A binder for this site has to cover greasy and charged ground at once. The target, a protein kinase domain-containing protein, presents a surface made largely of loops, where aromatic rings, prolines and exposed backbone lie among lysines, arginines and a glutamate. Burying the nonpolar parts can pay well, but polar groups that lose their water need new partners.

The target sequence: MNYLKQFQGRFIGIMKWEDFETFWKLLKNQSNDWFFYDLTTKVPTQKINIHNDLNKIHNIIKELHQERYCGIVYSDDLQQPTMVKIFHPKNLGKSCGSSKNPPLPQWVISKIKPIDLSYLLPKEKTNWLSKFFK

The starting design, a 75-residue minibinder with two helices at the interface: SELEEVRNARHFIQEALAYFAYGIMVYSDRVKEEKDKNSEKYKEYKKRLESIKKDYEEFKKLKKEASKKIKELKQ

Predicted starting complex, target first:
Amino acid sequence: MNYLKQFQGRFIGIMKWEDFETFWKLLKNQSNDWFFYDLTTKVPTQKINIHNDLNKIHNIIKELHQERYCGIVYSDDLQQPTMVKIFHPKNLGKSCGSSKNPPLPQWVISKIKPIDLSYLLPKEKTNWLSKFFK
Amino acid sequence: SELEEVRNARHFIQEALAYFAYGIMVYSDRVKEEKDKNSEKYKEYKKRLESIKKDYEEFKKLKKEASKKIKELKQ
Repeated sequence: MNYLKQFQGRFIGIMKWEDFETFWKLLKNQSNDWFFYDLTTKVPTQKINIHNDLNKIHNIIKELHQERYCGIVYSDDLQQPTMVKIFHPKNLGKSCGSSKNPPLPQWVISKIKPIDLSYLLPKEKTNWLSKFFK
Repeated sequence: SELEEVRNARHFIQEALAYFAYGIMVYSDRVKEEKDKNSEKYKEYKKRLESIKKDYEEFKKLKKEASKKIKELKQ
């Protein structure tokens, strides 16, 4: 439960592009020993060096996300990150089919071993937020 | 505990609200900047903006409900 508790915890969104570039350089300088979870693929079971993955994501953002502010990268901590959520530029504004399902990132990198998050993907069967309020 | 679970849900709702607010800003700009009001691009931008605004208002209600539940659980 440590992964899910952290995933649902407090995050800081990066808005200024200068702050994003600083943060991305920080991540690249400590790219060993991360779990890299692309939510469209299988949950990872081993830590890897994510330097190349960070470069690929950086290029995707530069090519597809030319906005005044970043707004699609969230970290638990900007100086000593242990979990980072990255939303895909093309997913901004896409409906999940249900207004009670929160938006999900495309990629999550973490120091803690992930659990399978596929049950949070936009399936109309589970309205998980409503069980806290009914 | 139930209190911890509701607090986590509220954090998750707060994150969603931040993301939706950002999406509203982006699509508001795109609607304002699109010169051809009859284009498929303009129509898609307006549709997405309306959808995000709806999601934002719904999650605002959920945040209020979570805050109320937290107060109840704290006694």

All structures and binding effects here are computed, and however plausible, none has been measured. Every mutation is in the binder, and each mutant is compared with the reference, the best design so far, beginning with the starting design.

## Mutant 1: valine and methionine

Problem: What does E4→V + Y19→M, both in the first helix, do?

Solution: Predicted binding is greatly reduced. Binder Y19 lies against target Y74, F87, L92 and P103. Methionine loses L92, and the hydrogen bond from this position's backbone to Y74 disappears. Valine, meanwhile, cannot keep E4's salt bridge to target K5. Either loss could matter.

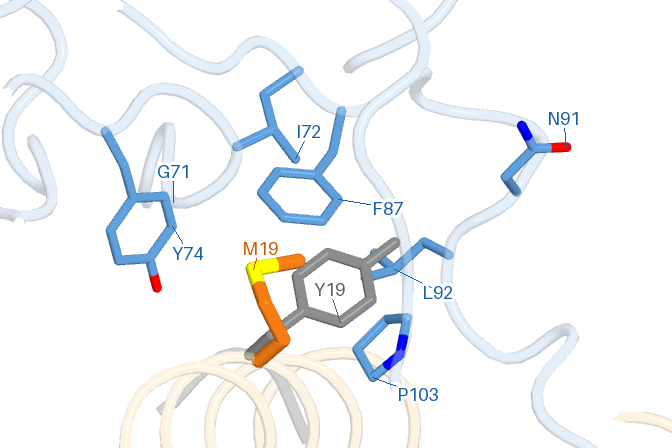
Binder Y19→M near target Y74, F87, L92 and P103, with the old side chain gray, the new one orange and target residues blue. Only one of the repeated predictions is pictured each time, with dashes for its possible hydrogen bonds; the description keeps to bonds found in a majority of the models.

## Mutant 2: exchanging hydrophobes

Problem: How does the first helix take F20→M + M25→I?

Solution: The mutant scores below the reference. Methionine still meets target P103, though without a flat face to lay against the proline ring. The shorter, branched isoleucine gives up M25's contact with target Y69 and only grazes R68. Shape seems to matter even among nonpolar residues.

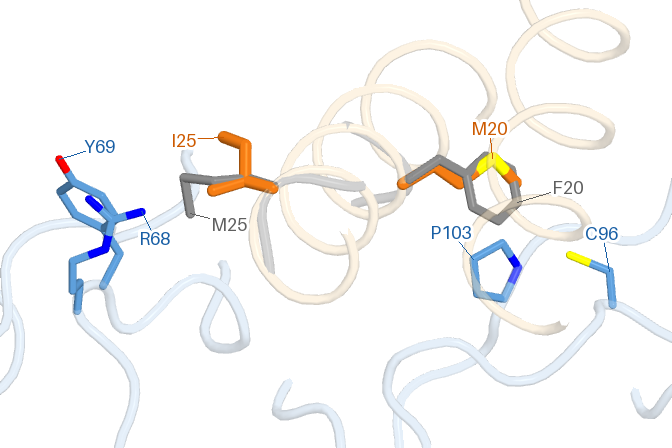
Binder F20→M + M25→I with target R68, Y69 and P103.

## Mutant 3: moving a ring

Problem: Y22→I + M25→W removes one aromatic and adds another a turn later. What follows?

Solution: Computed binding goes down sharply. Binder Y22 nestles among target M15, H65, Y69, C70, G71 and L92, hydrogen bonding to H65 and the backbone of Y69 and C70. Isoleucine keeps only part of that packing and none of the bonds, a likely cause. Tryptophan simply inherits M25's contact with target Y69.

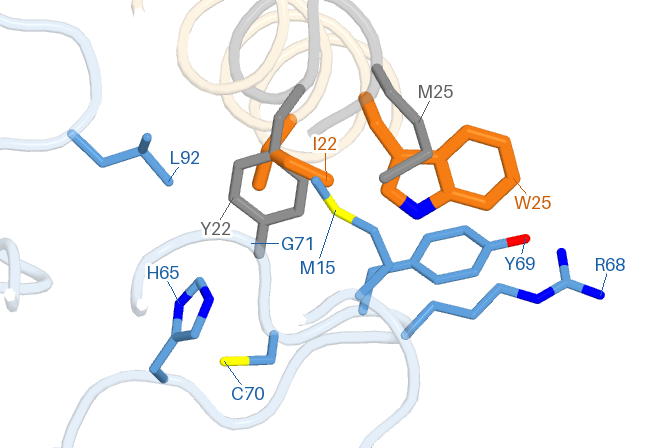
Binder Y22→I + M25→W with target M15, H65, Y69, C70 and L92.

## Mutant 4: changing charges

Problem: What happens when E15→K + D29→L replaces two acids in the first helix?

Solution: The predicted effect is strongly negative, and the binder has no reliable placement. In the reference, E15 pairs with target K85 and D29 with target R68. Neither new side chain can form those salt bridges, and lysine may be repelled by K85.

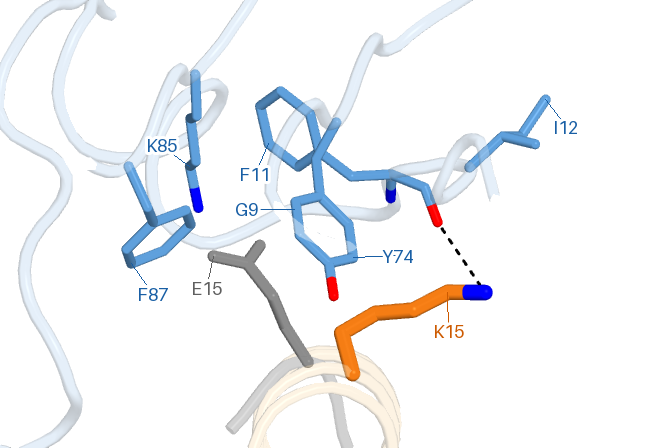
Binder E15→K near target Y74, K85 and F87.

## Mutant 5: histidine and leucine

Problem: How does S51→H + F59→L, in the second helix, compare?

Solution: Predicted binding is reduced. Binder F59 reaches target K100, P102 and L129, whereas the smaller leucine finds no lasting partner. Position 51 stays clear of the target with either residue, so the missing ring is the likelier explanation.

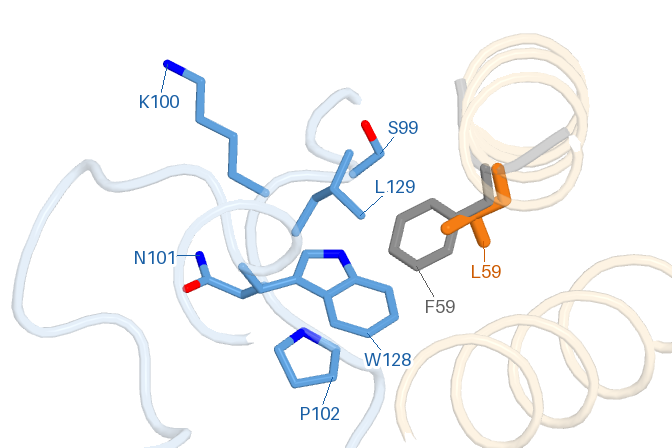
Binder F59→L near target K100, P102 and L129.

## Mutant 6: an acid and a ring

Problem: With one mutation in each helix, where does Y19→E + D55→F land?

Solution: It scores far below the reference, with no dependable bound arrangement. Glutamate would bring a charge among target F87, L92 and P103, where shedding water is probably costly. Phenylalanine also adds bulk where D55 only brushed target S99.

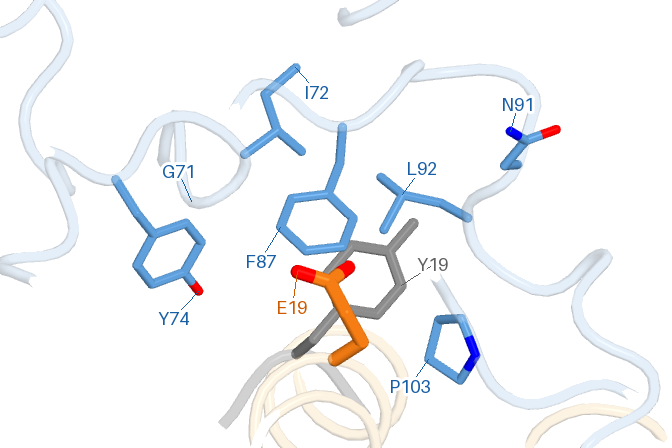
Binder Y19→E near target Y74, F87, L92 and P103.

## Mutant 7: tryptophan and glutamine

Problem: What is the effect of E4→W + Y22→Q in the first helix?

Solution: Computed binding goes down. Glutamine keeps the hydrogen bonds to the backbone of target Y69 and C70, but loses H65 and M15. Tryptophan rests against target K5 without a salt bridge. The drop is milder than with isoleucine at 22, perhaps because the backbone bonds survive, although the accompanying mutations differ.

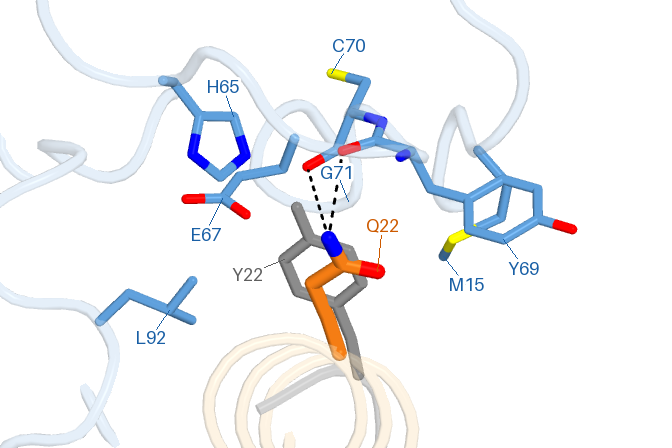
Binder Y22→Q near target M15, H65, Y69 and C70.

## Mutant 8: isoleucine and proline

Problem: How does A18→I + D55→P, one in each helix, fare?

Solution: Predicted binding is essentially unchanged. Isoleucine settles against target Y74 and proline against target S99, both only brushed before. Elsewhere, hydrogen bonds form to the backbone of target L92 and G93, while binder Y19 loses its bond to Y74. Gains and losses may cancel, and the reference stays.

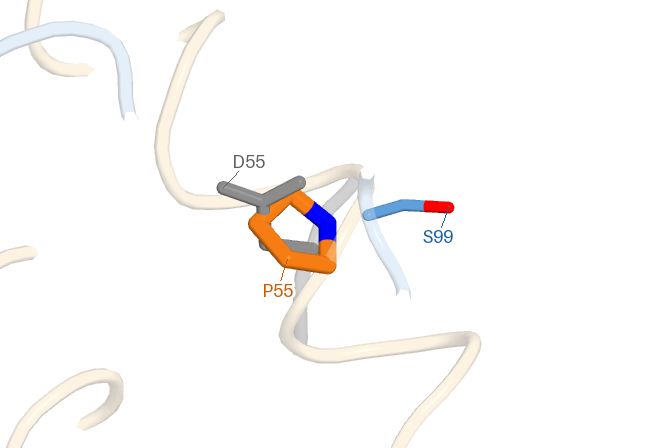
Binder D55→P beside target S99.

## Mutant 9: methionine and tyrosine

Problem: What comes of Y19→M + F59→Y, spanning both helices?

Solution: The mutant scores far below the reference. Methionine again loses target L92 and the bond to Y74, and binder Y27 lets go of L92 too. Tyrosine at 59 keeps target P102 but not K100 or L129. Two large drops now share Y19→M, which casts suspicion on it without isolating it.

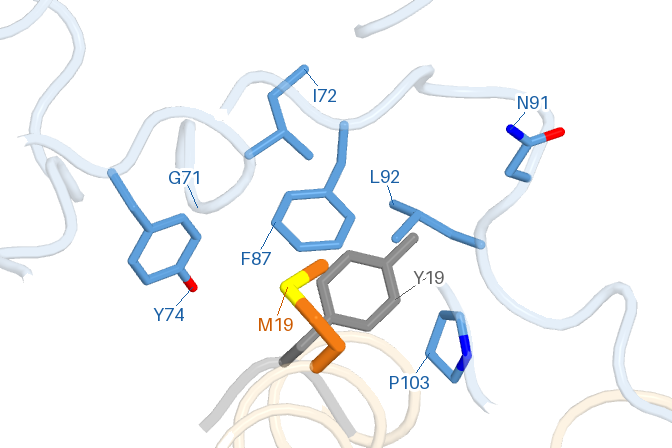
Binder Y19→M near target Y74, F87, L92 and P103.

## Mutant 10: smaller side chains

Problem: H11→N + S51→G trims a residue in each helix. What is the result?

Solution: Computed binding holds about level, so the reference is kept. Asparagine only skims target G9 and R10, where histidine made firm contact, and position 51 still has no steady partner. Binder D55 gains a hydrogen bond to the backbone of target C96, possibly offsetting the loss.

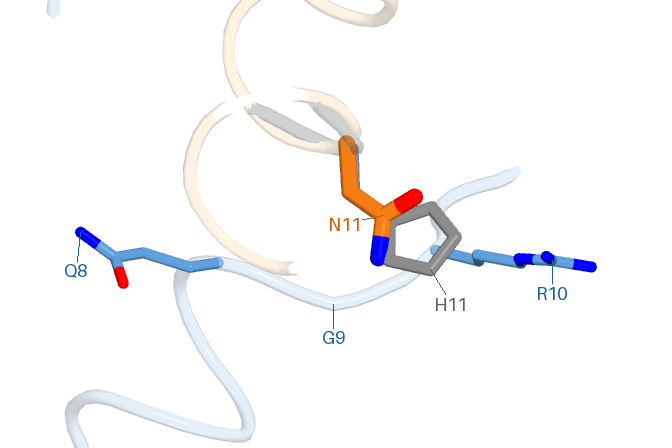
Binder H11→N near target Q8, G9 and R10.

## Mutant 11: asparagine and methionine

Problem: And if the pairing is H11→N + E65→M?

Solution: The predicted effect is negative. Asparagine loosens the same contacts, methionine touches target F133 as glutamate did, and binder F59 loses target K100. Since H11→N was tolerated before, E65→M or the combination may be responsible, but the contacts offer little explanation.

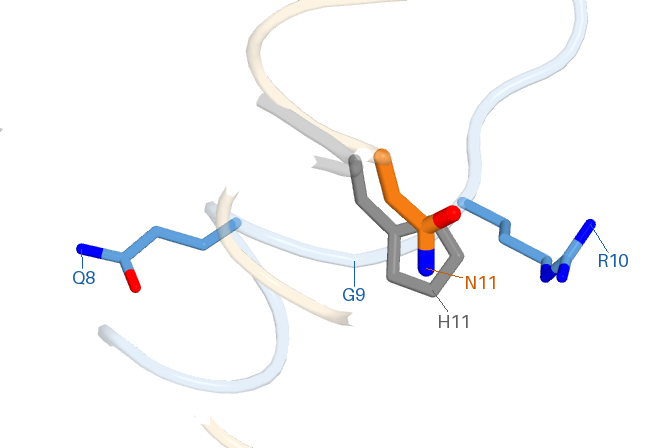
Binder H11→N beside target Q8, G9 and R10.

## Mutant 12: two tyrosines

Problem: What does A16→Y + V26→Y do along the first helix?

Solution: Predicted binding is heavily reduced, and no trustworthy complex emerges. Binder A16 sits against target P103, and V26 against target E67 and L92. Both small residues already reach the surface, so large rings may hold the helix away.

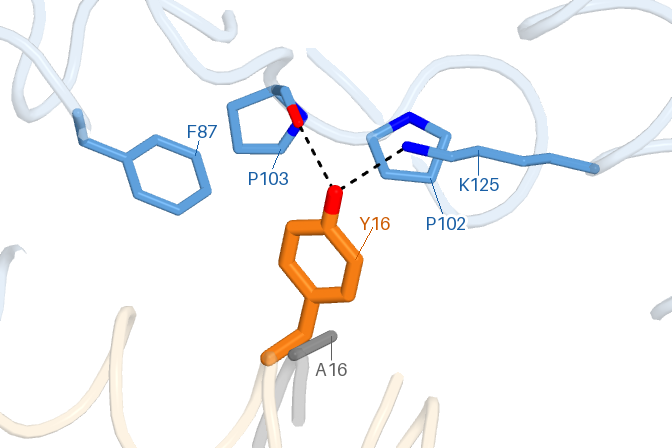
Binder A16→Y near target F87, P102 and P103.

## Mutant 13: replacing two alanines

Problem: How does A18→D + A66→V, one per helix, compare?

Solution: It scores above the reference and takes its place, so both mutations carry forward. Valine offers more nonpolar surface to target F133, which alanine already touched, while aspartate stays at the fringe of target Y74. Elsewhere, binder E5 gains a salt bridge to target K131, binder V6 meets target F132, and binder N8 hydrogen bonds to the backbone of target K5. A subtle reseating may explain the gain, which cannot be assigned to either mutation.

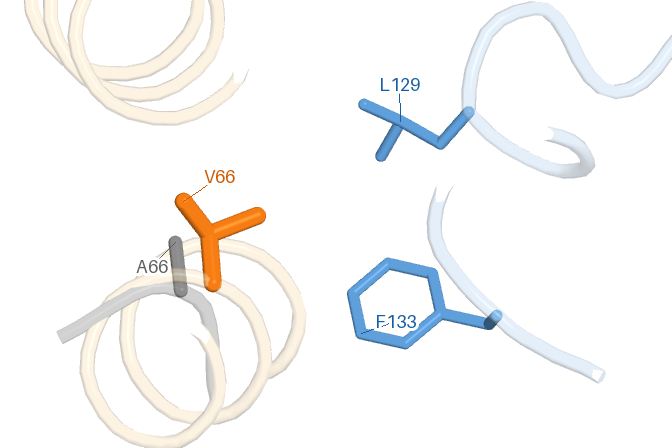
Binder A66→V near target L129 and F133.

## Mutant 14: alanine and threonine

Problem: What happens with V6→A + E15→T in the first helix?

Solution: Predicted binding is improved, making this the reference for what follows. Alanine still reaches target F132. Threonine keeps contact with target Y74 but gives up the salt bridge to K85, so that pairing is dispensable here. Binder F12 gains a backbone-to-backbone hydrogen bond with target Q8, suggesting that smaller side chains let the helix settle more snugly.

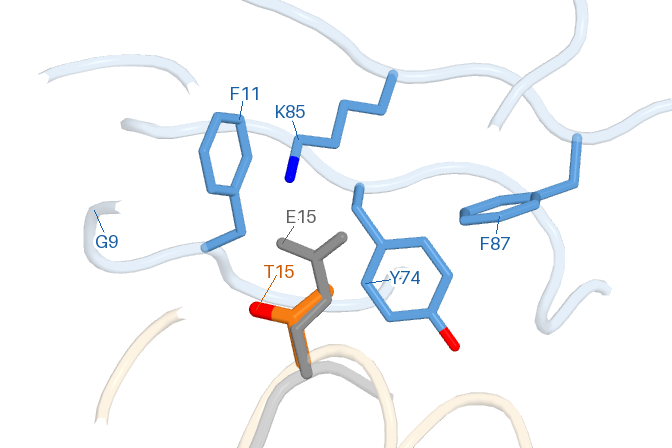
Binder E15→T near target Y74, K85 and F87.

## Mutant 15: valine and aspartate

Problem: How does the new reference respond to Y19→V + R30→D in its first helix?

Solution: Computed binding goes down steeply. Valine, like methionine, misses target L92 and the bond to Y74. Aspartate ends R30's salt bridge with target E67, and binder D29 now lies near that same negative charge. Poorer packing and repulsion plausibly add up.

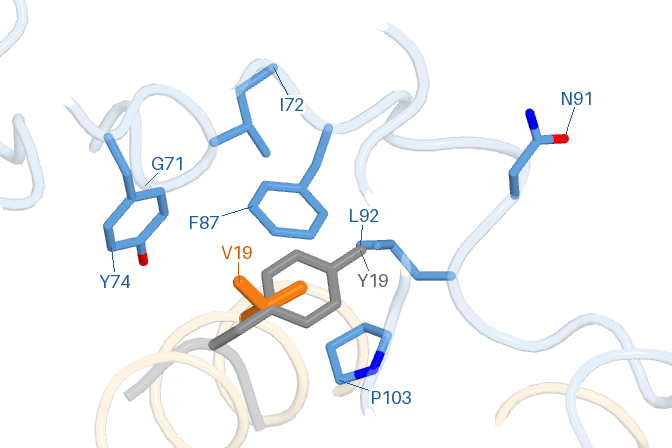
Binder Y19→V near target Y74, F87, L92 and P103.

## Mutant 16: neighboring positions

Problem: What does N8→H + A9→M do early in the first helix?

Solution: The predicted effect is roughly neutral, and neither mutation is kept. Histidine still touches target K5 but loses the hydrogen bond to its backbone and the contact with Q8. Methionine extends beyond target F132 to W128, perhaps compensating.

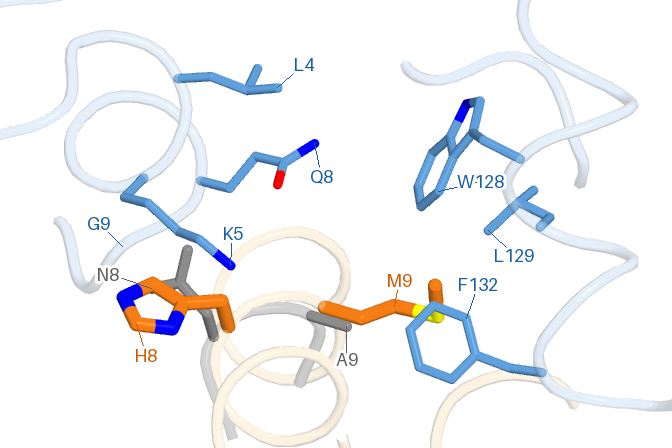
Binder N8→H + A9→M with target K5, Q8, W128 and F132.

## Mutant 17: serine and phenylalanine

Problem: Where does N8→S + V26→F, both in the first helix, rank?

Solution: It scores far below the reference. Serine loses the bond to target K5 and hardly reaches K5 or Q8. Phenylalanine meets target E67 and L92 just as valine did, so crowding is only a guess. Still, the previous mutant tolerated losing the K5 bond, and both mutants with a ring at 26 drop steeply.

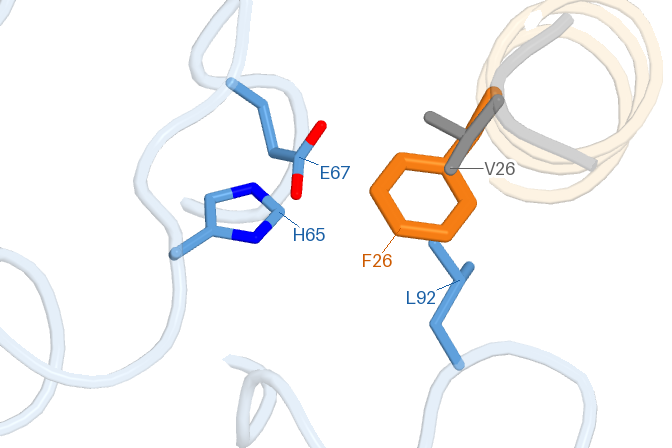
Binder V26→F near target H65, E67 and L92.

## Mutant 18: lysine and valine

Problem: What is the effect of R30→K + K69→V, one in each helix?

Solution: Predicted binding is about unchanged, and the reference stands. Lysine preserves the salt bridge to target E67, suggesting that either positive side chain serves. Position 69 loses only a glancing touch on target F132, though binder V66 also slips off F133.

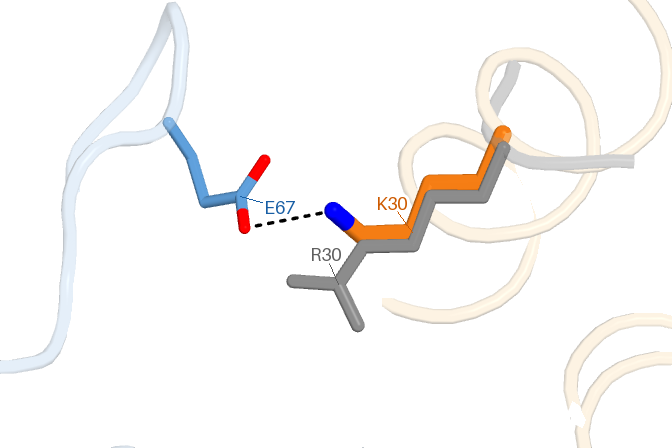
Binder R30→K beside target E67.

## What the target wants

The best design is mutant 14, carrying V6→A + E15→T + A18→D + A66→V, and it scores far above the starting design.

Its sequence: SELEEARNARHFIQTALDYFAYGIMVYSDRVKEEKDKNSEKYKEYKKRLESIKKDYEEFKKLKKEVSKKIKELKQ

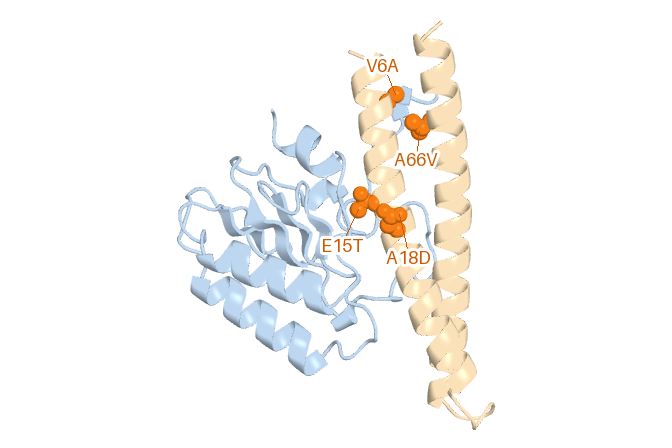
The final complex, with the target pale blue, the binder pale orange and side chains that differ from the start as orange spheres.

Because mutations came in pairs, these preferences are inferences. The predictions favor a first helix built around two tyrosines: binder Y19 against target Y74, F87, L92 and P103, and binder Y22 bonded to target H65 and the backbone of Y69 and C70. Every mutant replacing either scores lower. Binder F12, never varied, adds a ring against target F7, P102 and W128. Phenylalanine is also favored at binder 20 and 59, beside target P103 and P102 respectively, and methionine at 25, beside target Y69.

Around this core, the predictions favor compact residues at binder 6, 15, 16 and 26, and accept valine at 66 against target F133. They favor keeping an acid at binder 29 for target R68 and a base at 30 for target E67. They disfavor rings at 16 and 26, lysine at 15 near target K85, and an acid at 19 or 30.